# Substitutions in a minibinder against a plasmid stabilization protein

The target is a bacterial plasmid stabilization protein.

Target sequence: MVIWSEPAKDDLRQIYDYIARGSHYYAEQTVAELIEKTEPIESFPFMGRVVPELMEENVREILSSSYRIIYEILPDLISVLAVIHTKRDFDSAFEDRRPSPVA

Starting binder sequence: MPSKEYYAREYIKLLIEAAEIMGLSPEFIEKMKRKLEEAKKNYPDDAEAMQDLKEELKKELREEREKR

Backbone model:
């Protein structure tokens, strides 16, 4: 089943705040769409493509609006790790999103 | 192993977080929280009850957003 990590929820807040500077309506629609896009992953865990920057079979992405939704397939759950704008540098945006960071 | 009831609860918590992010009324957000806590207390480990609440709150959140 699909769980959102705390950093991914923080991403939603940051995305809302950024878009809301121009349109609260569009910000609400974008956040709602991002959440709703993850619902099918429960039934179809491999529906997203392998994240090309990682090339790990169990870390996948789906696209919604201009955002990449990054999730990890684990034995007992699926975790949404990050929501990253398609124009952001992936390595910078994804740093420390899993408990084994480069440190 | 996490249960279907656990996942439904976690989805409801995500909906509450979304409502807070969107700045919906404190009264509406508190109602969502209260309904979750009452379901956890009255129907522990009841996946059907928690799934029904999840669908109810998805609808209520959509309706509340549309009022704005």
């Amino acid at each position: 089943m699909v769980i959102w990590s705390e950093p991914a929820k923080d991403d939603l807040r940051q995305i809302y705040d950024y878009i809301a500077r121009g349109s609260h309506y569009y910000a609400e629609q974008t956040v709602a769409e991002l959440i709703e896009k993850t619902e099918p992953i429960e039934s179809f865990p491999f529906m997203g493509r392998v994240v090309p920057e990682l090339m790990e079979e169990n870390v996948r992405e789906i696209l919604s609006s201009s955002y990449r939704i990054i999730y990890e397939i684990l034995p007992d759950l699926i975790s949404v790790l990050a929501v990253i704008h398609t124009k952001r540098d992936f390595d910078s945006a994804f740093e420390d999103r899993r408990p084994s960071p480069v440190a | 192993m996490p249960s279907k009831e656990y996942y439904a609860r976690e989805y409801i918590k995500l909906l509450i977080e979304a409502a807070e992010i969107m700045g919906l009324s404190p009264e509406f957000i508190e109602k969502m929280k209260r309904k979750l806590e009452e379901a956890k207390k009255n129907y522990p480990d009841d996946a059907e009850a928690m799934q029904d609440l999840k669908e109810e709150l998805k609808k209520e959140l959509r309706e509340e957003r549309e009022k704005r």

All structures and outcomes here are computed with a structural model, so they are plausible but have not been measured.

## Y7G

Q: What happens when Tyr7, in the binder's first helix, becomes glycine?

A: Predicted affinity increases greatly over the starting design, and this mutant becomes the baseline. Tyr7 rests against target Met1, Ile3 and Leu77 and hydrogen bonds to the backbone of Asp76, whereas glycine only grazes target Met1 and Glu42.

Elsewhere, binder Glu10 reaches target Met1, and binder Lys54 forms a salt bridge with target Glu39, though binder Glu55 also nears that acid. Binder Leu14 and Arg65 lose contact with target Lys9 and Gln29, respectively. Removing the ring may let the helices settle into a better position.

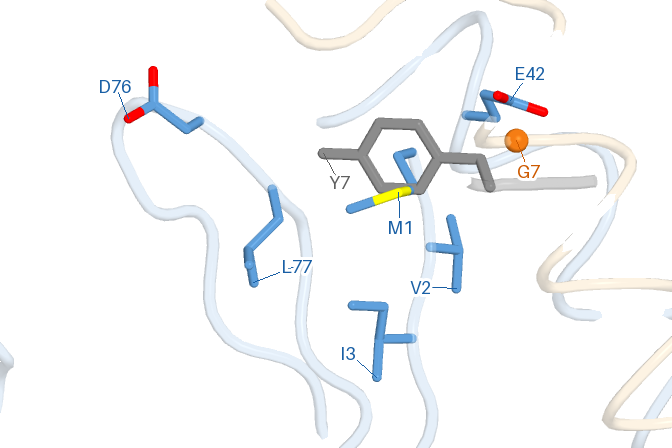
Y7G, with the old side chain in gray, the new residue in orange and target residues, including Met1, Ile3, Asp76 and Leu77, in blue. Dashes in these pictures mark polar contacts in a single prediction; a bond that most other predictions lack is treated as absent in the text.

## G7M

Q: How does methionine fare at the same binder position?

A: It comes out far behind in the prediction, so Gly7 stays. Methionine lies against target Met1 and Glu42, but the salt bridge from binder Lys54 to target Glu39 disappears. Since tyrosine and methionine both trail glycine, bulk here probably disturbs the fit elsewhere.

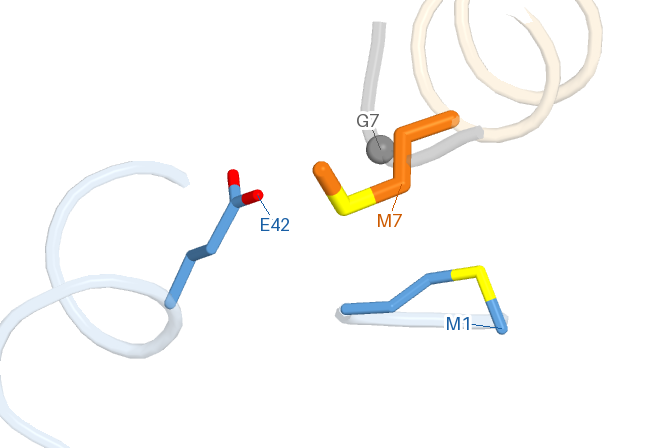
G7M beside target Met1 and Glu42.

## Y11E

Q: What if glutamate replaces Tyr11 in the binder's first helix?

A: The calculation strongly disfavors this mutant. Tyr11 covers target Ile35 and Glu39 and hydrogen bonds to the latter. Glutamate gives up those contacts and puts a negative charge near target Glu42, while binder Lys54 loses its salt bridge. Lost packing and repulsion likely both contribute.

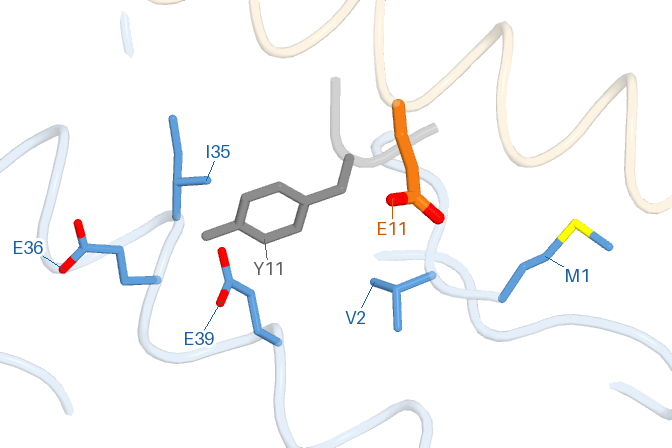
Y11E with target residues including Ile35, Glu36 and Glu39.

## R62S

Q: What follows from shortening Arg62, in the binder's third helix, to serine?

A: Predicted affinity decreases. In the baseline, Arg62 only brushes target Glu36, and serine has no lasting contact with the target. Binder Leu14 regains target Lys9, while binder Glu10 loses target Met1. These small shifts explain little, but a positive charge near the target's acids may help even without close pairing.

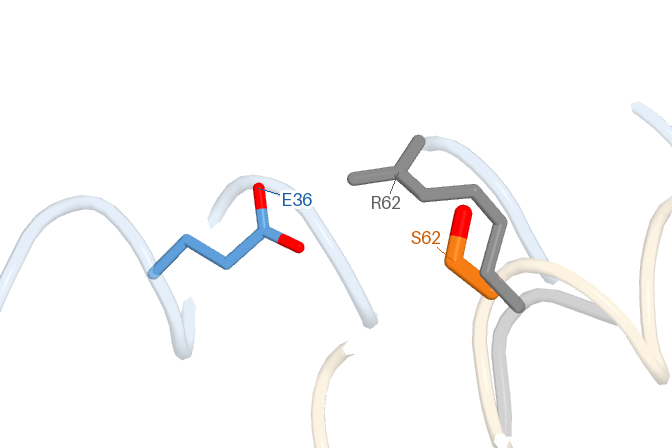
R62S near target Glu36.

## L14H/I21Q/M22K

Q: How does the binder respond when Leu14, Ile21 and Met22 in its first helix become histidine, glutamine and lysine?

A: It underperforms by a wide margin in silico. In the baseline, Leu14 meets target Trp4 and Ile35, Ile21 meets target Leu12, Arg13 and Tyr16, and Met22 meets target Tyr16, Glu28 and Val31. The mutant cannot be placed reliably on the target. Burying polar groups against this largely hydrophobic surface is probably costly, though this mutant does not separate the substitutions.

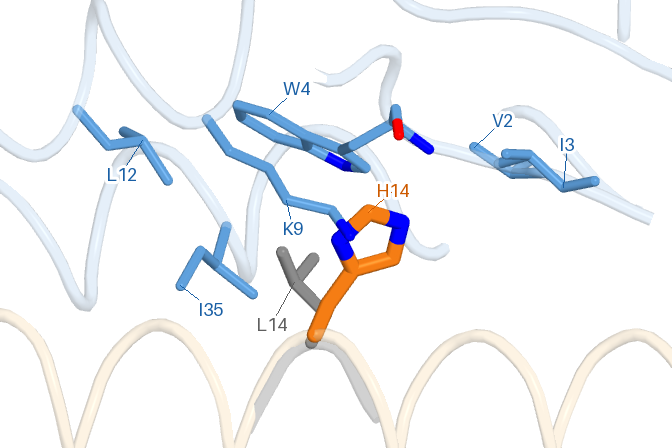
L14H, with the mutant laid onto the earlier design's pose, near target Trp4, Lys9, Leu12 and Ile35.

## I21Q

Q: What does glutamine at binder position 21 do by itself?

A: Predicted affinity is far lower than the baseline's. Isoleucine's fit against target Leu12, Arg13 and Tyr16 gives way to an uncertain binding arrangement. This substitution alone is thus enough to unsettle the modelled complex, perhaps because the amide must shed water without finding hydrogen bond partners.

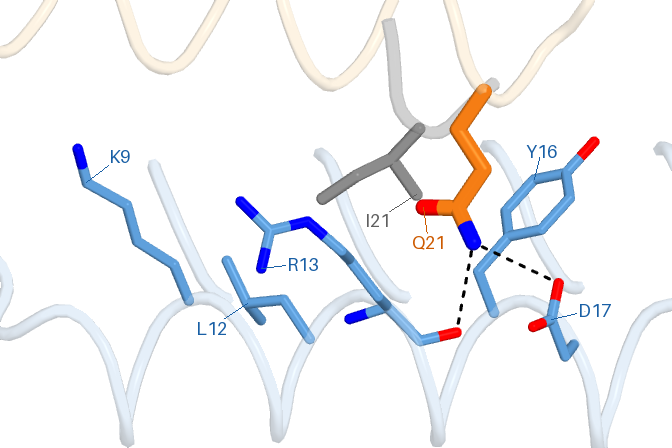
I21Q with target residues including Leu12, Arg13 and Tyr16.

## I21D

Q: And if binder Ile21 becomes aspartate?

A: This mutant also falls far behind in the prediction, with no dependable placement on the target. An acid could in principle pair with target Arg13, but both polar replacements suggest that this site needs a nonpolar side chain against target Leu12 and Tyr16.

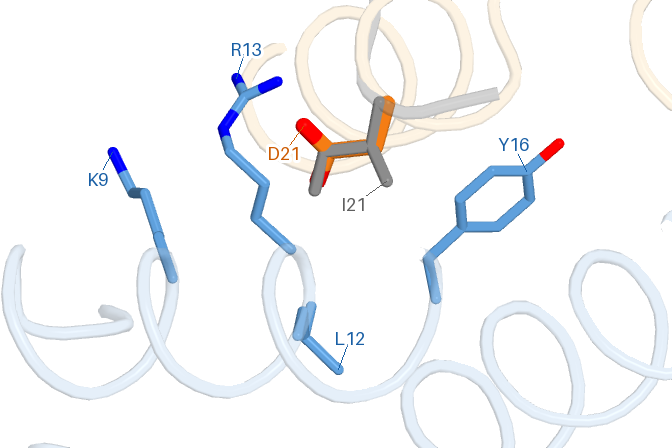
I21D, overlaid on the earlier design's pose, with target Lys9, Leu12, Arg13 and Tyr16.

## K58R

Q: What comes of exchanging Lys58, in the binder's third helix, for arginine?

A: The exchange is disfavored by the calculation. Arginine keeps the salt bridge to target Glu39, but binder Lys54 loses its own. Among other shifts, binder Met22 gains target Ala32, and binder Glu17 approaches the like-charged target Glu6. The broader arginine head may leave less room for a neighbor to share Glu39.

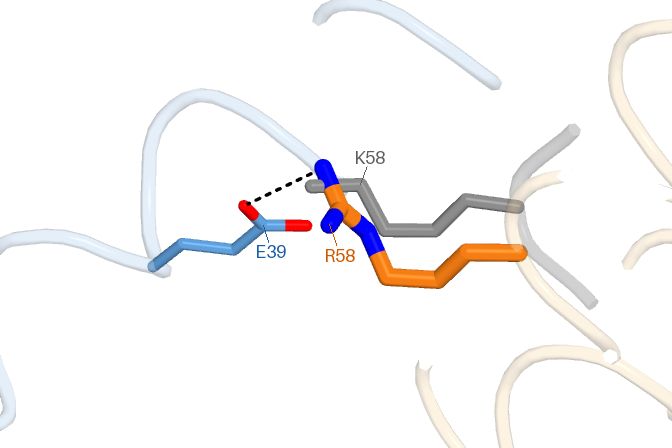
K58R beside target Glu39.

## S3K/A18G/Q51N

Q: What is the combined effect of lysine for Ser3 in the binder's opening loop, glycine for Ala18 in its first helix and asparagine for Gln51 in its third?

A: The mutant outperforms the baseline in silico, and all three substitutions are carried forward. Positions 3 and 51 have no stable target contact before or after. Ala18 lightly touches target Val31 and Ile35, and Gly18 only Ile35. Binder Met22 now reaches target Ala32, and binder Lys58 nestles against target Glu39. A smaller residue at 18 might allow a closer approach, but no single substitution can be given the credit.

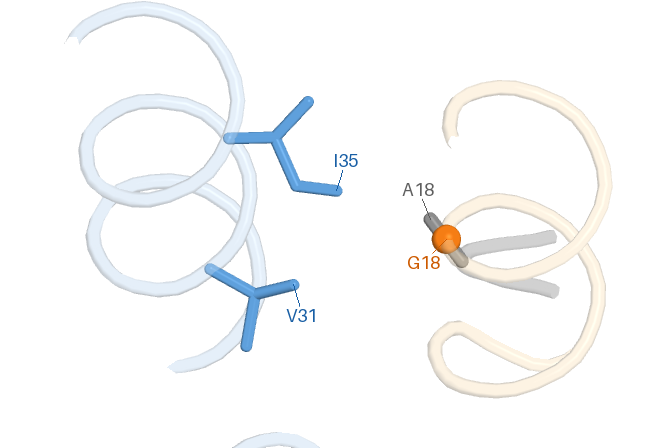
A18G with target Val31 and Ile35.

## K58H

Q: How does histidine compare with binder Lys58 in the new baseline?

A: Predicted affinity is lower. Histidine contacts and hydrogen bonds to target Glu36, giving up lysine's packing and salt bridge with target Glu39. Being shorter and mostly uncharged, it is probably a poorer partner for this acidic patch.

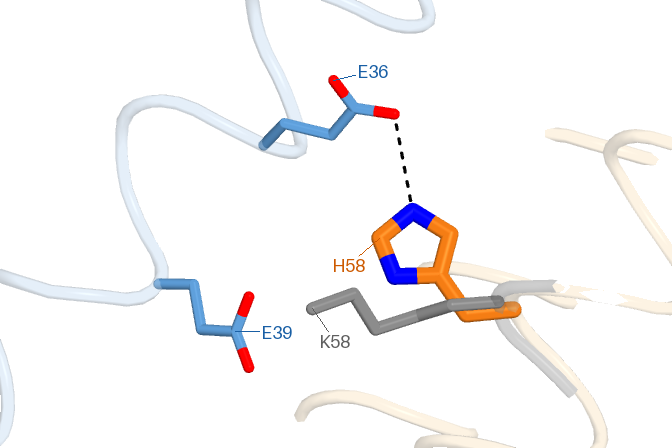
K58H with target Glu36 and Glu39.

## R9M/E17D/D52R

Q: What if binder Arg9 and Glu17, in the first helix, become methionine and aspartate, while Asp52, in the third, becomes arginine?

A: The prediction is about level, and the baseline stays. Positions 9 and 52 make no consistent contact with the target in either form. Glu17 leans on target Lys9 and forms a salt bridge with target Arg13. The shorter aspartate still leans on Lys9 and pairs with it instead, which may be an even trade.

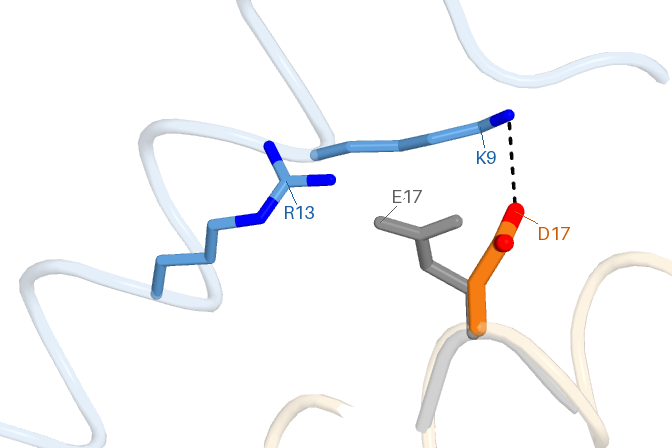
E17D with target Lys9 and Arg13.

## P2H

Q: How does histidine do in place of Pro2, in the binder's opening loop?

A: Predicted affinity is essentially unchanged, and the substitution is not kept. Proline has no persistent target contact in the baseline, whereas histidine reaches target Met1. A contact between chain ends, which are often mobile, may be worth little.

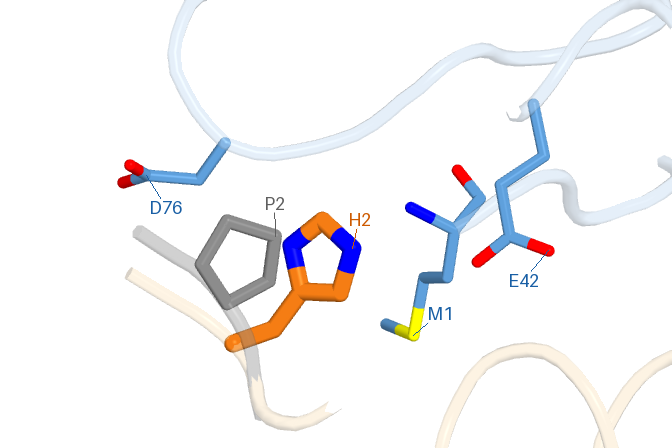
P2H with target Met1, Glu42 and Asp76.

## E10L

Q: What happens when leucine replaces Glu10 in the binder's first helix?

A: The mutant comes out behind in the prediction. Glutamate lies against target Ile3, while leucine meets target Met1 instead. The Ile3 contact may be the more useful one, but the contacts give no clear explanation.

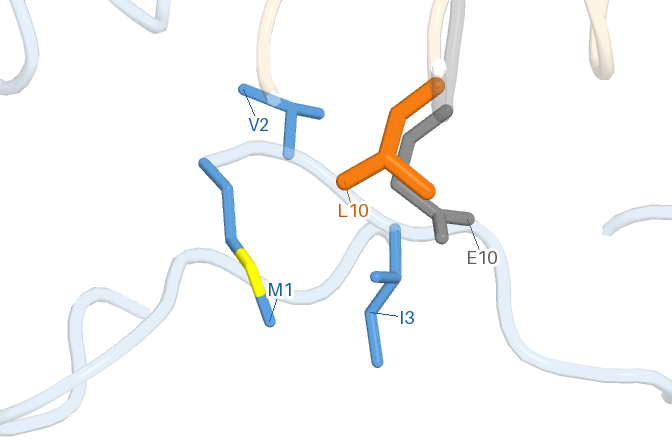
E10L with target Met1, Val2 and Ile3.

## E17Y

Q: What does tyrosine do in place of binder Glu17?

A: It roughly ties in silico, so Glu17 remains. Tyrosine loses the salt bridge with target Arg13, but stays against target Lys9 and hydrogen bonds to its backbone. The position seems to accept different polar contacts.

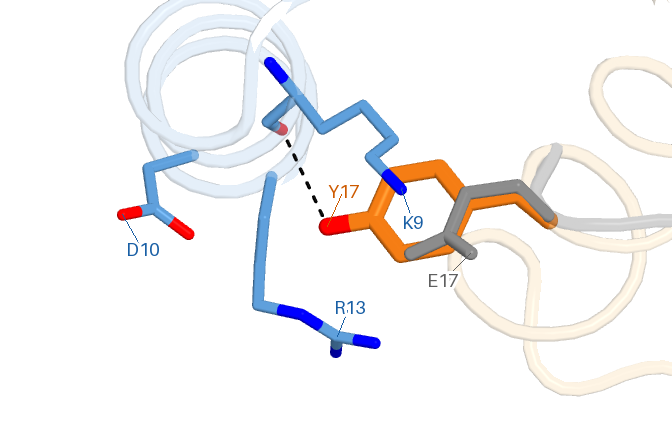
E17Y with target Lys9, Asp10 and Arg13.

## L15F

Q: How does phenylalanine fare in place of Leu15, in the binder's first helix?

A: Predicted affinity decreases sharply. Leucine only skims target Ile35, and phenylalanine makes fuller contact. However, binder Tyr11 loses its hold on Ile35, and binder Lys58 no longer packs against target Glu39. The ring seems to gain its contact by displacing more valuable ones.

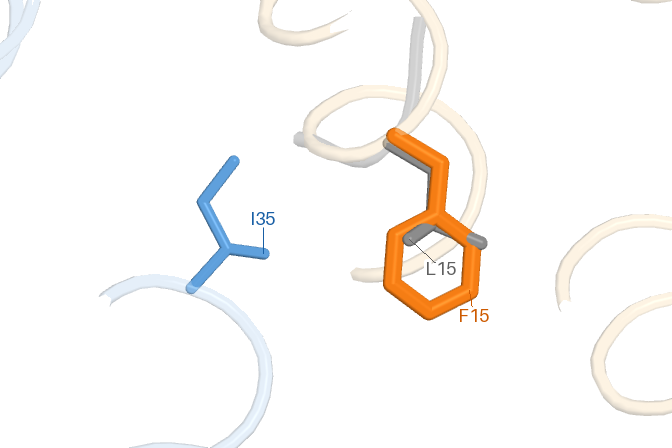
L15F beside target Ile35.

## P2A/M22R/K58E

Q: What results when binder Pro2, Met22 and Lys58 become alanine, arginine and glutamate?

A: The calculation heavily disfavors the combination. Ala2, like proline, has no settled target contact. Arg22 keeps target Tyr16 and Glu28 but loses the nonpolar Val31 and Ala32. Glu58 faces target Glu39 with a like charge in place of a salt bridge, although binder Glu55 is no longer near that acid. The substitutions at 22 and 58 are both plausible causes, but neither is tested alone.

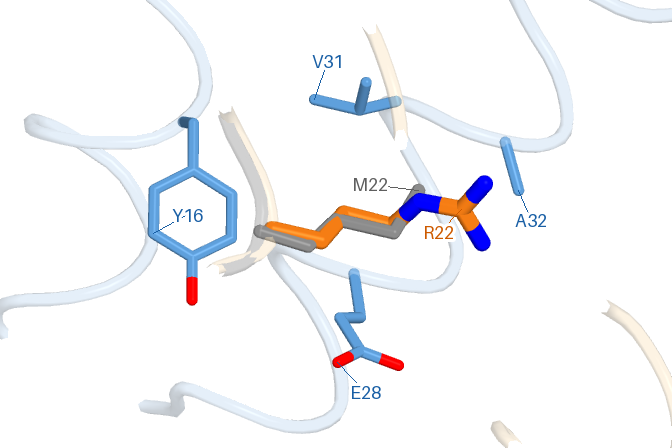
M22R with target Tyr16, Glu28, Val31 and Ala32.

## The resulting design and what the target wants

The best design overall carries S3K/Y7G/A18G/Q51N. Its predicted affinity is far higher than the starting design's, and its interface is modelled with confidence.

Final binder sequence: MPKKEYGAREYIKLLIEGAEIMGLSPEFIEKMKRKLEEAKKNYPDDAEAMNDLKEELKKELREEREKR

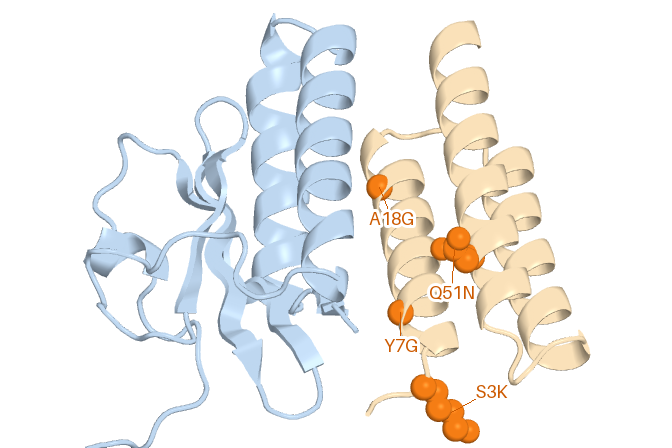
The whole final complex, with the target in pale blue, the binder in pale orange and the side chains that differ from the start as orange spheres.

The predictions favor a hydrophobic face along the binder's first helix. It has an aromatic Tyr11 over target Ile35 and Glu39, Leu14 against target Trp4 and Ile35, Ile21 against target Leu12 and Tyr16, and Met22 reaching target Val31 and Ala32. Alongside it, glutamate is preferred to leucine at binder position 10, while position 17 is more tolerant.

They also favor positive side chains facing the target's acids: binder Lys54 and Lys58 at target Glu39, and binder Arg62 near target Glu36. At 58, lysine does better than arginine or histidine. Binder Arg65 and Arg68 contact target Gln29 and Glu28, though their value is untested.

Finally, the predictions favor glycine at binder position 7, and glycine at 18 in combination with Lys3 and Asn51. They argue against bulky side chains at 7, phenylalanine at 15, polar residues at 21 and an acid at 11. Against this target, extra bulk can make a new contact and still lower predicted affinity.